# Shaping a minibinder against a Bacillus CdiA-CT RNase domain

The target is a bacterial CdiA-CT RNase A domain-containing protein from Bacillus, possibly just one domain of it.

Target sequence: MKRHVGKTDEELSQRLKKDLKITGSSTFKDRATAEKVASEVLKDPKNIKKVEKWLSDPKSRPTLALRYKGNGDVLGRSIERGSNTAEDVTNAKIVLKKGKDGEYILTGYPIK

The starting binder has 63 residues and forms two helices joined by a short loop.

Starting sequence: MISRREFERSVRAYAEDMLETAEEAYRAGAISEEEARRLLARGFRDLRRFVEFLERELEEEEQ

This is the structural model for those sequences.
Amino acid sequence: MKRHVGKTDEELSQRLKKDLKITGSSTFKDRATAEKVASEVLKDPKNIKKVEKWLSDPKSRPTLALRYKGNGDVLGRSIERGSNTAEDVTNAKIVLKKGKDGEYILTGYPIK
Amino acid sequence: MISRREFERSVRAYAEDMLETAEEAYRAGAISEEEARRLLARGFRDLRRFVEFLERELEEEEQ
């Protein structure tokens, strides 16, 4: 998640130029926002039930994607390939992974 | 207890999930190519342990 925090529009654009295979580049506006999104996703009762079901099955897939549907507040910025301008994004995705010592956040990023 | 078919499906599903997750994060710009490779390396090490777990659950039809 650190790579998705506090990037400028120019940094997002440079990533698209440097890496031709990605379809977009995004950033949370700051670390506090990223941490709030992760916390709210993990506290949501619907997601708690999903995580419990996922962990209770030792044969389930190793990752679980959880979507954060925002309330319209800006979480960060994103530039899509083919676009000249960054845009505000209000939603996010948090991906969990089963690990040797328990589950953890594998990655997270804001989305439109 | 699982059948041999269930064993094979579970191993395949695990590998596919790791690949799809890494690819999606990479194409979204969330991780670098190097980070995707490290994520996959870690995931396939974990897959080895998962296979060992499944082998203990496998129904023995012959020995």
């Amino acid at each position: 998640m650190k790579r998705h925090v506090g990037k400028t529009d120019e940094e997002l654009s440079q990533r698209l130029k440097k890496d031709l295979k990605i379809t977009g580049s995004s950033t949370f506006k700051d670390r506090a926002t990223a941490e709030k999104v992760a916390s709210e996703v993990l506290k949501d009762p619907k997601n708690i039930k999903k995580v419990e079901k996922w962990l209770s099955d030792p044969k389930s897939r190793p990752t679980l994607a959880l979507r954060y549907k925002g309330n319209g507040d800006v979480l960060g910025r994103s530039i899509e390939r083919g676009s000249n301008t960054a845009e505000d994004v209000t939603n996010a995705k948090i991906v969990l992974k089963k690990g040797k010592d328990g589950e953890y956040i594998l990655t997270g990023y804001p989305i439109k | 207890m699982i059948s041999r078919r269930e064993f094979e499906r579970s191993v395949r599903a695990y590998a596919e999930d790791m690949l799809e997750t890494a690819e999606e994060a990479y194409r979204a710009g969330a991780i670098s190519e190097e980070e995707a490779r490290r994520l996959l390396a870690r995931g396939f090490r974990d897959l080895r342990r998962f296979v060992e777990f499944l082998e203990r659950e496998l129904e023995e039809e012959e020995q």

The site on the target spans strands bearing Thr63, Lys93, Lys97 and Tyr109, loops around Arg3, Ile22 and Pro62, and a helical Arg15. All structures and binding verdicts here come from computation, not experiment. Replacements always refer to the binder, and each round is compared with the current lead, initially the starting design.

## Round 1

Asp17, in the first helix, lies against target Arg61, Pro62 and Thr63, with a salt bridge to the arginine and hydrogen bonds to the threonine. What does D17E do?

It is predicted to diminish binding sharply, leaving no reliable pose. The charge is unchanged, so the extra methylene probably pushes the carboxylate out of register.

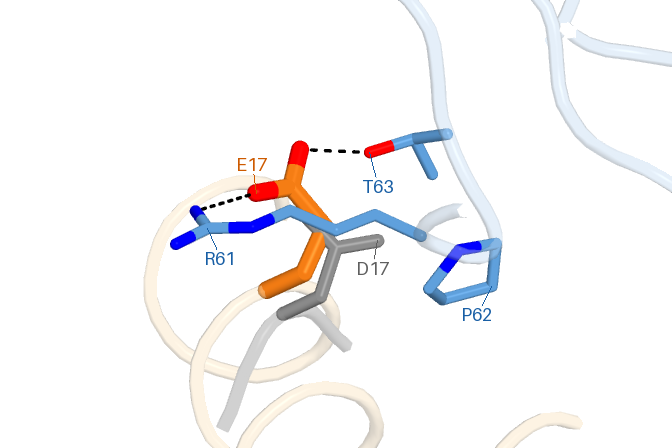
D17E beside target Arg61, Pro62 and Thr63, with the old side chain gray, the new one orange and target residues blue. Throughout, dashed lines are the polar contacts of just the one model drawn; the text follows the consensus of the predictions, so the two can differ.

## Round 2

Near the binder's N-terminus, Ile2 touches target Lys59. Thr21 hydrogen-bonds to target Thr63, Glu24 pairs with target Lys93, and Arg49 grazes target Lys100. How do I2Y, T21R, E24N and R49M fare together?

The variant comes out far behind in the prediction, without a settled placement. Adding positive charge and removing an acid may suit this basic surface poorly, though no single replacement can be blamed.

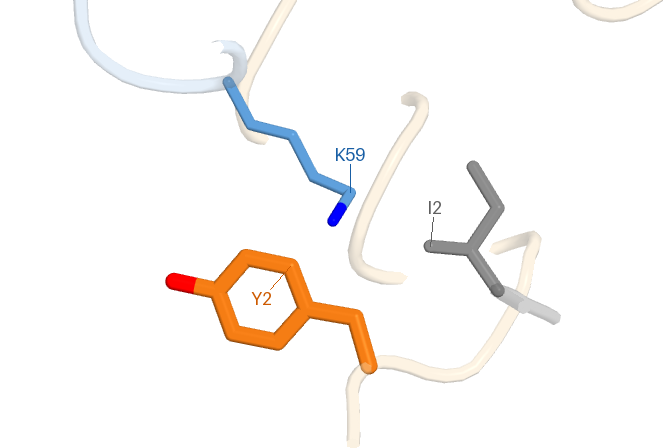
I2Y near target Lys59, overlaid on the earlier design's pose.

## Round 3

In the first helix, Tyr14 rests on target Pro62 and Ala28 on target Tyr109. What follows from Y14H with A28G?

This design is expected to be a much weaker binder, and its position is uncertain. Both replacements shrink packing surfaces, and glycine may also loosen the helix end.

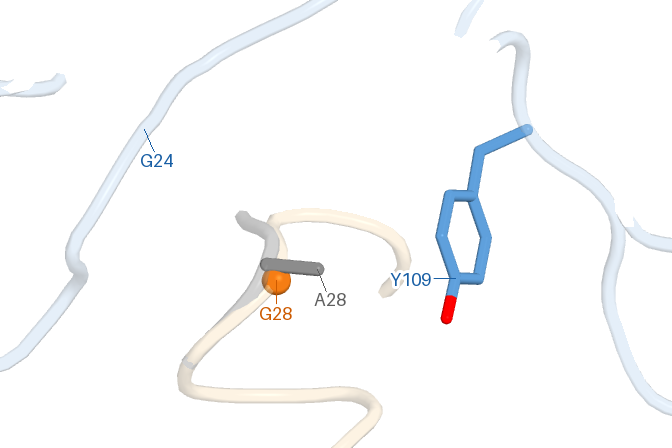
A28G near target Gly24 and Tyr109, superimposed on the earlier pose.

## Round 4

Asp17 grips target Arg61 to Thr63, and Arg27's backbone bonds to target Thr23, with another bond from Arg27 reaching target Lys21. In the second helix, Glu33 has no lasting contact and Arg49 skims target Lys100. What about D17N, R27G, E33R and R49E?

Predicted binding falls steeply, and no dependable complex emerges. A flexible glycine could unsettle the backbone bonds, but the four effects cannot be separated.

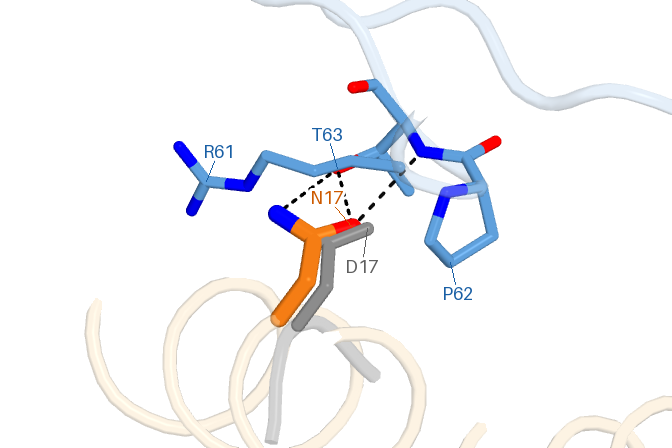
D17N with target Arg61, Pro62 and Thr63.

## Round 5

Met18, in the first helix, nestles against target Pro62 and Lys97. Is M18D a better or worse match?

It lands far behind in the prediction, with no trustworthy pose. Despite the nearby lysine, a short, charged aspartate probably cannot replace methionine's nonpolar packing.

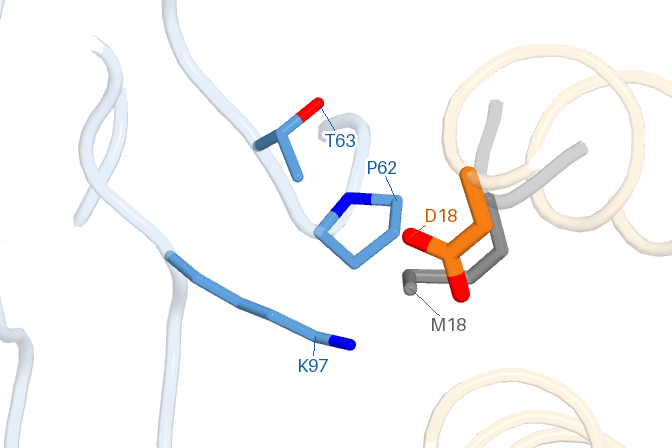
M18D among target Pro62, Thr63 and Lys97.

## Round 6

Glu35, early in the second helix, leans on target Arg3 and forms a salt bridge with it. How does E35V compare?

The result is expected to be a far weaker binder, with no clear docking position. Valine lacks both the charge and the reach, suggesting that this pairing is an anchor.

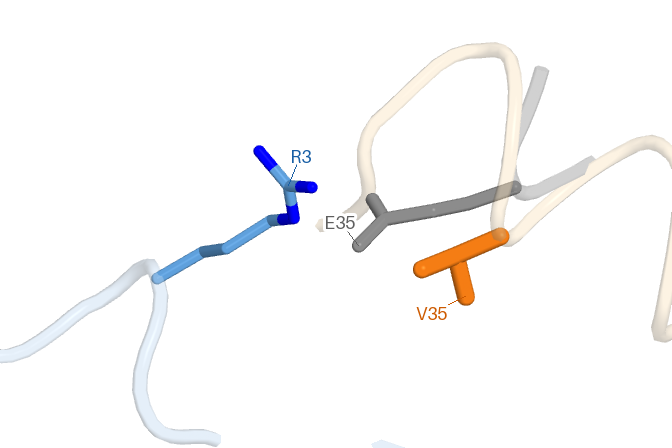
E35V near target Arg3, placed on the earlier design's pose.

## Round 7

Late in the second helix, Phe53 sits against target Pro58. What happens with F53M?

It is predicted to boost binding and becomes the current lead. Met53 still touches the proline, while binder Glu57 gains a salt bridge to target Lys59 and Arg27 loses its bond to the target's Lys21 backbone. Removing the rigid ring may let this end of the helix settle closer.

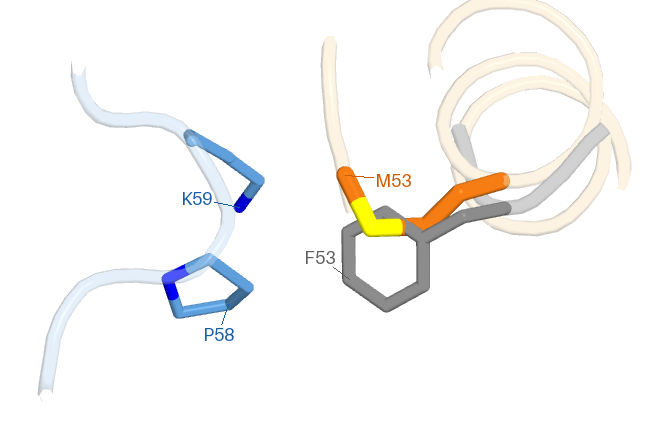
F53M beside target Pro58 and Lys59.

## Round 8

Near the end of the first helix, Glu24 pairs with target Lys93. Tyr26 hydrogen-bonds to target Asp19 and covers target Lys21 and Ile22. Where do E24L and Y26V leave the design?

They put it far behind in the prediction, its pose unresolved. Losing the charge pair, the broad aromatic contact or both could be responsible.

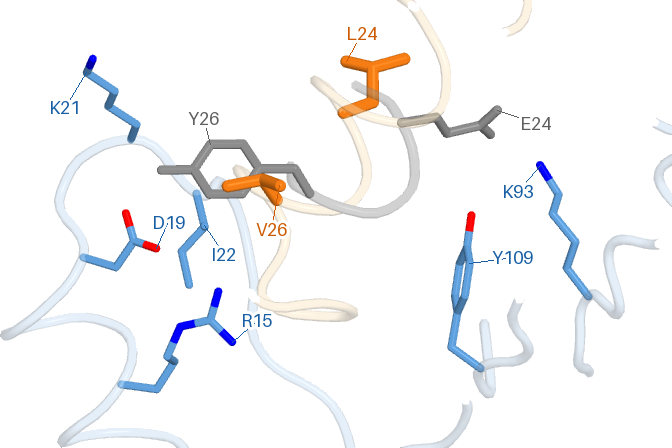
Y26V and E24L on the earlier pose, with target Asp19, Lys21, Ile22 and Lys93.

## Round 9

Tyr26 lies on the target loop around Ile22. Along the second helix, Phe50 and Glu57 engage target Lys59, and Met53 meets target Pro58. What comes of Y26L, F50Y, M53W and E57N?

The set is predicted to diminish binding greatly, and no convincing pose remains. Position 26 again loses its ring, but added bulk and a lost acid in the second helix are also plausible causes.

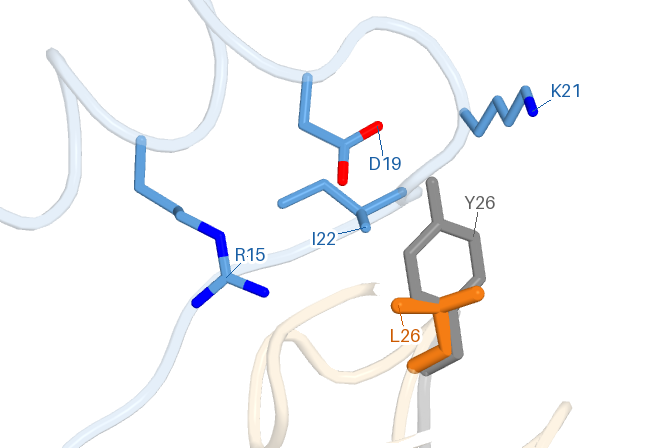
Y26L near target Arg15, Asp19, Lys21 and Ile22.

## Round 10

Thr21 touches and hydrogen-bonds to target Thr63, while Arg27's backbone bonds to target Thr23 and Gly24. How do T21F and R27L play out?

This variant is expected to be a much weaker binder and cannot be placed reliably. Leucine could in principle keep the backbone bonds, so suspicion falls more on the bulky phenylalanine, which has no hydroxyl.

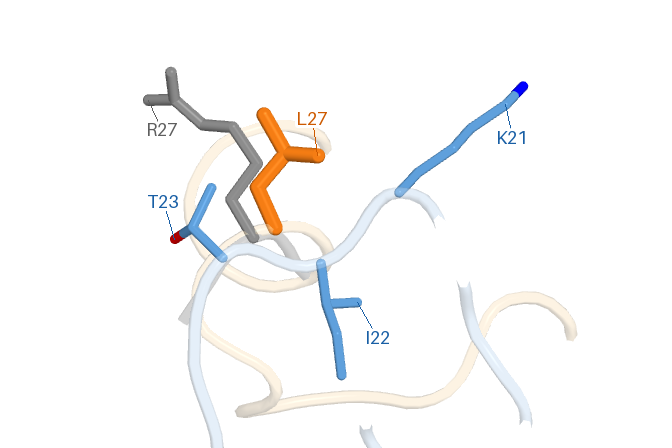
R27L alongside target Lys21, Ile22 and Thr23.

## Round 11

Ala25, in the first helix, only brushes target Thr107 and Tyr109, and Met53 rests on target Pro58. What is the effect of A25V with M53E?

The pair comes out ahead in the prediction and is carried forward. Val25 packs against target Thr107, while Glu53 holds no steady contact. Binder Ala30 gains a backbone bond to target Thr107 and Leu39 reaches target Lys97, though Arg42 loses a bond to target Tyr104. Valine may fill a small gap, but it is not tested alone.

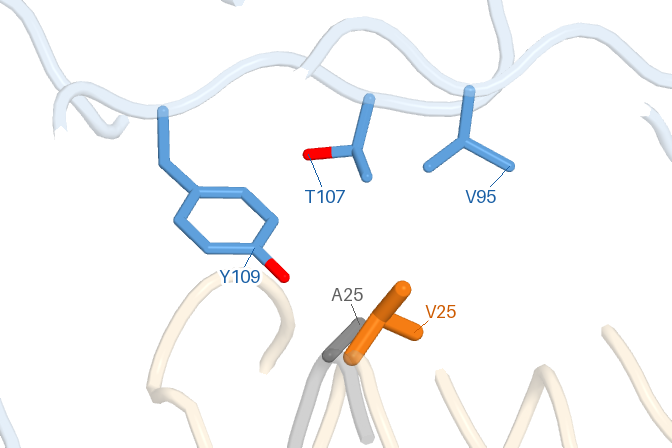
A25V beside target Val95, Thr107 and Tyr109.

## Round 12

Arg48, in the second helix, makes no persistent contact with the target. Does R48L matter?

Predicted binding is about the same, so the current lead stays. Leu48 also remains clear of the target, which probably explains the tolerance. Binder Glu57 loses its salt bridge to target Lys59 at no evident cost.

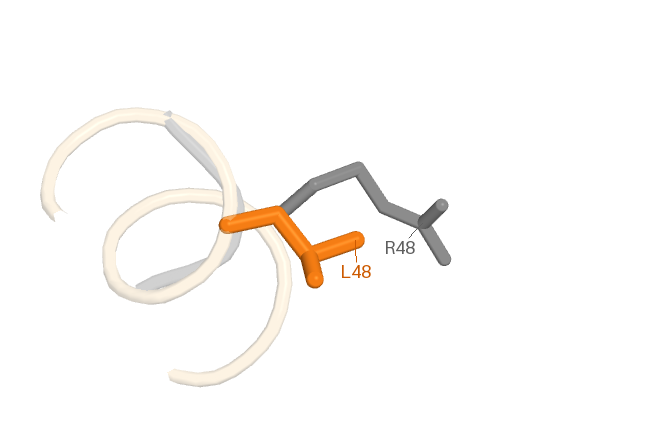
R48L, with no target residue close enough to draw.

## Round 13

Thr21 offers target Thr63 both packing and a hydrogen bond. What does T21S change?

It is predicted to diminish binding severely. Ser21 keeps both contacts, and Arg42 regains its bond to target Tyr104, but binder Asp17 loses its hold on target Pro62 and Thr63. Threonine's methyl group probably helps seat the helix so that Asp17 lines up.

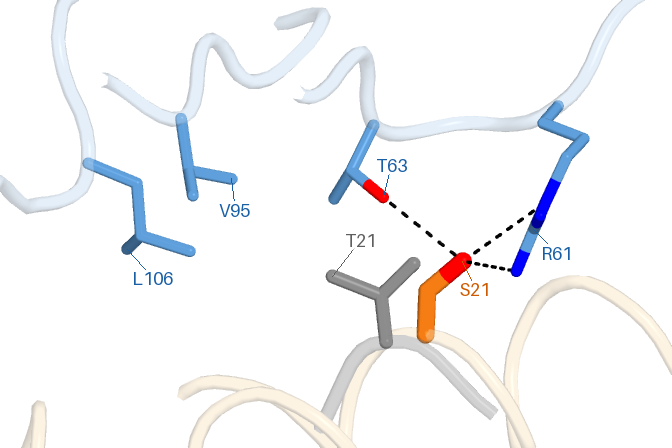
T21S among target Arg61, Thr63, Val95 and Leu106.

## Round 14

Tyr14 covers target Pro62, Glu35 and Glu57 pair with target Arg3 and Lys59 respectively, and Arg49 has no stable partner. How do Y14D, E35Y, R49W and E57F perform?

They finish far behind in the prediction, with no credible pose. An aromatic contact and two acids go at once, and round 6 suggests that losing Glu35 could be enough.

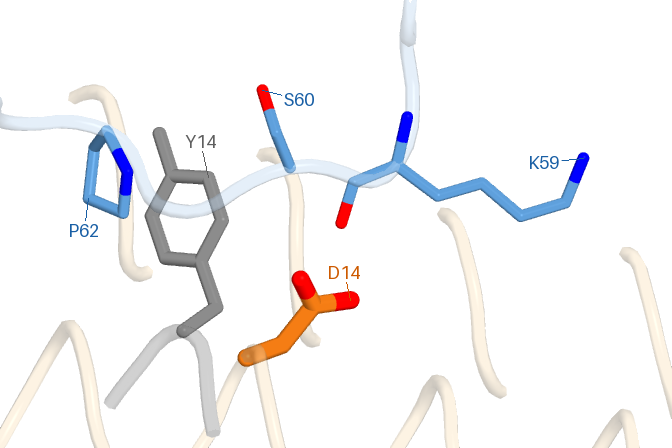
Y14D near target Lys59, Ser60 and Pro62, mapped onto the earlier pose.

## Round 15

Asp17 lies along target Arg61 and Pro62 and bonds to target Thr63. Arg42 lightly touches target Tyr104 and Leu106, while Ser10 and Glu55 have no regular partners. What do S10L, D17N, R42E and E55R bring?

This design is expected to be a stronger binder and takes over as the current lead. Leu10 packs on target Lys59, and Glu42 forms a salt bridge with target Lys97 and a hydrogen bond with target Tyr104. Arg55 stays unengaged. The new contacts plausibly help, though the credit cannot be divided. Asn17 keeps the Thr63 bonds, suggesting that length matters more than charge here and that round 4's setback arises from its other replacements.

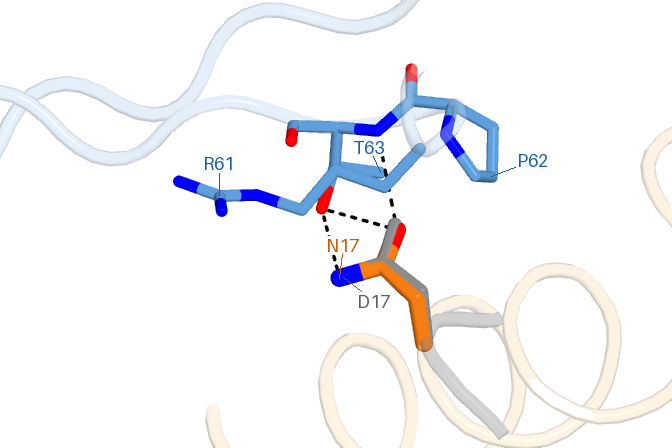
D17N next to target Arg61, Pro62 and Thr63.

## Round 16

Leu10 touches target Lys59, and Tyr26 bonds to target Asp19. Glu42 and Asp46 both pair with target Lys97, and Glu42 also bonds to target Tyr104. What results from L10Y, Y26F, E42N and D46E?

The prediction is essentially level, and the current lead is kept. Tyr10 and Glu46 preserve their predecessors' contacts. Phe26 still packs on target Lys21 and Ile22 but loses Asp19, and Asn42 disengages. New packing of binder Ala30 on target Thr107, and relief of a like-charge approach between binder Arg38 and target Arg3, may offset the losses.

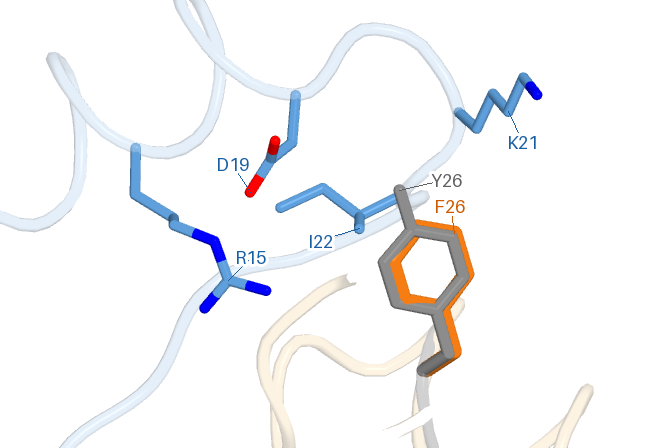
Y26F with target Arg15, Asp19, Lys21 and Ile22.

## Round 17

Glu24 and Glu35 pair with target Lys93 and Arg3 respectively. Arg27 lies along target Thr23 and Gly24, and Ala28 meets target Tyr109. How do E24I, R27M, A28F and E35D turn out?

The combination is expected to be a far weaker binder, lacking a well-defined pose. A lost acid, a shortened acid and a large ring in alanine's place could each contribute.

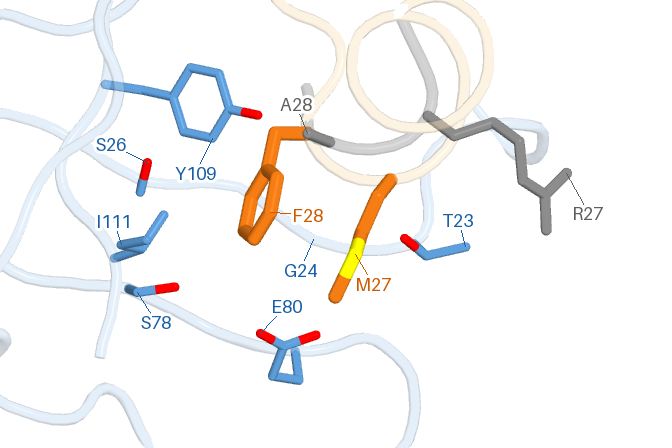
R27M and A28F near target Thr23, Gly24, Tyr109 and Ile111.

## What the target asks of a binder

The best design overall comes from round 15. It carries S10L, D17N, A25V, R42E, F53E and E55R, and is predicted to bind far more strongly than the start, with a confidently modelled interface.

Final sequence: MISRREFERLVRAYAENMLETAEEVYRAGAISEEEARRLLAEGFRDLRRFVEELRRELEEEEQ

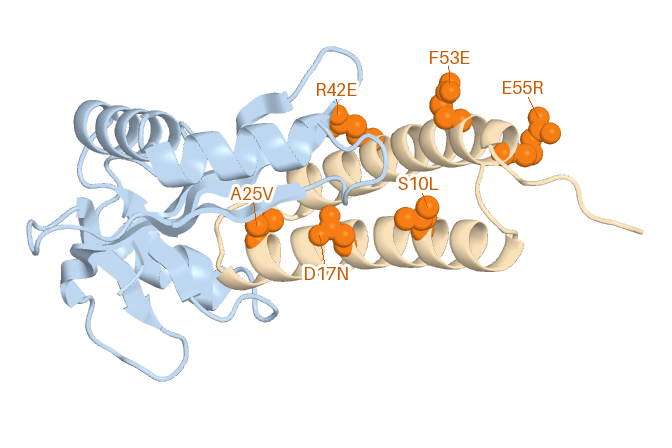
The final complex, with the target pale blue, the binder pale orange and side chains that differ from the start as orange spheres.

The predictions favor a precise fit around target Pro62 and Thr63: a short Asp or Asn at binder position 17, nonpolar Met18, and Thr21 with its methyl group. They also favor acids facing the target's basic residues, most clearly Glu35 opposite Arg3. Glu24 meets target Lys93, and acids at 42 and 46 meet target Lys97, though the one at 42 appears dispensable.

Evidence from combined replacements supports aromatic rings at binder positions 14 and 26, Val25 against target Thr107, Leu or Tyr at 10, and a small Ala28 against target Tyr109. The backbone from 27 to 31 supplies several hydrogen bonds, so its shape is probably worth preserving. Position 48 tolerates leucine, and position 53 needs no ring.

The models argue against lengthening residue 17, putting aspartate at 18, shrinking or enlarging Thr21, placing glycine near the end of the first helix, and trading the acid at 35 for a nonpolar side chain.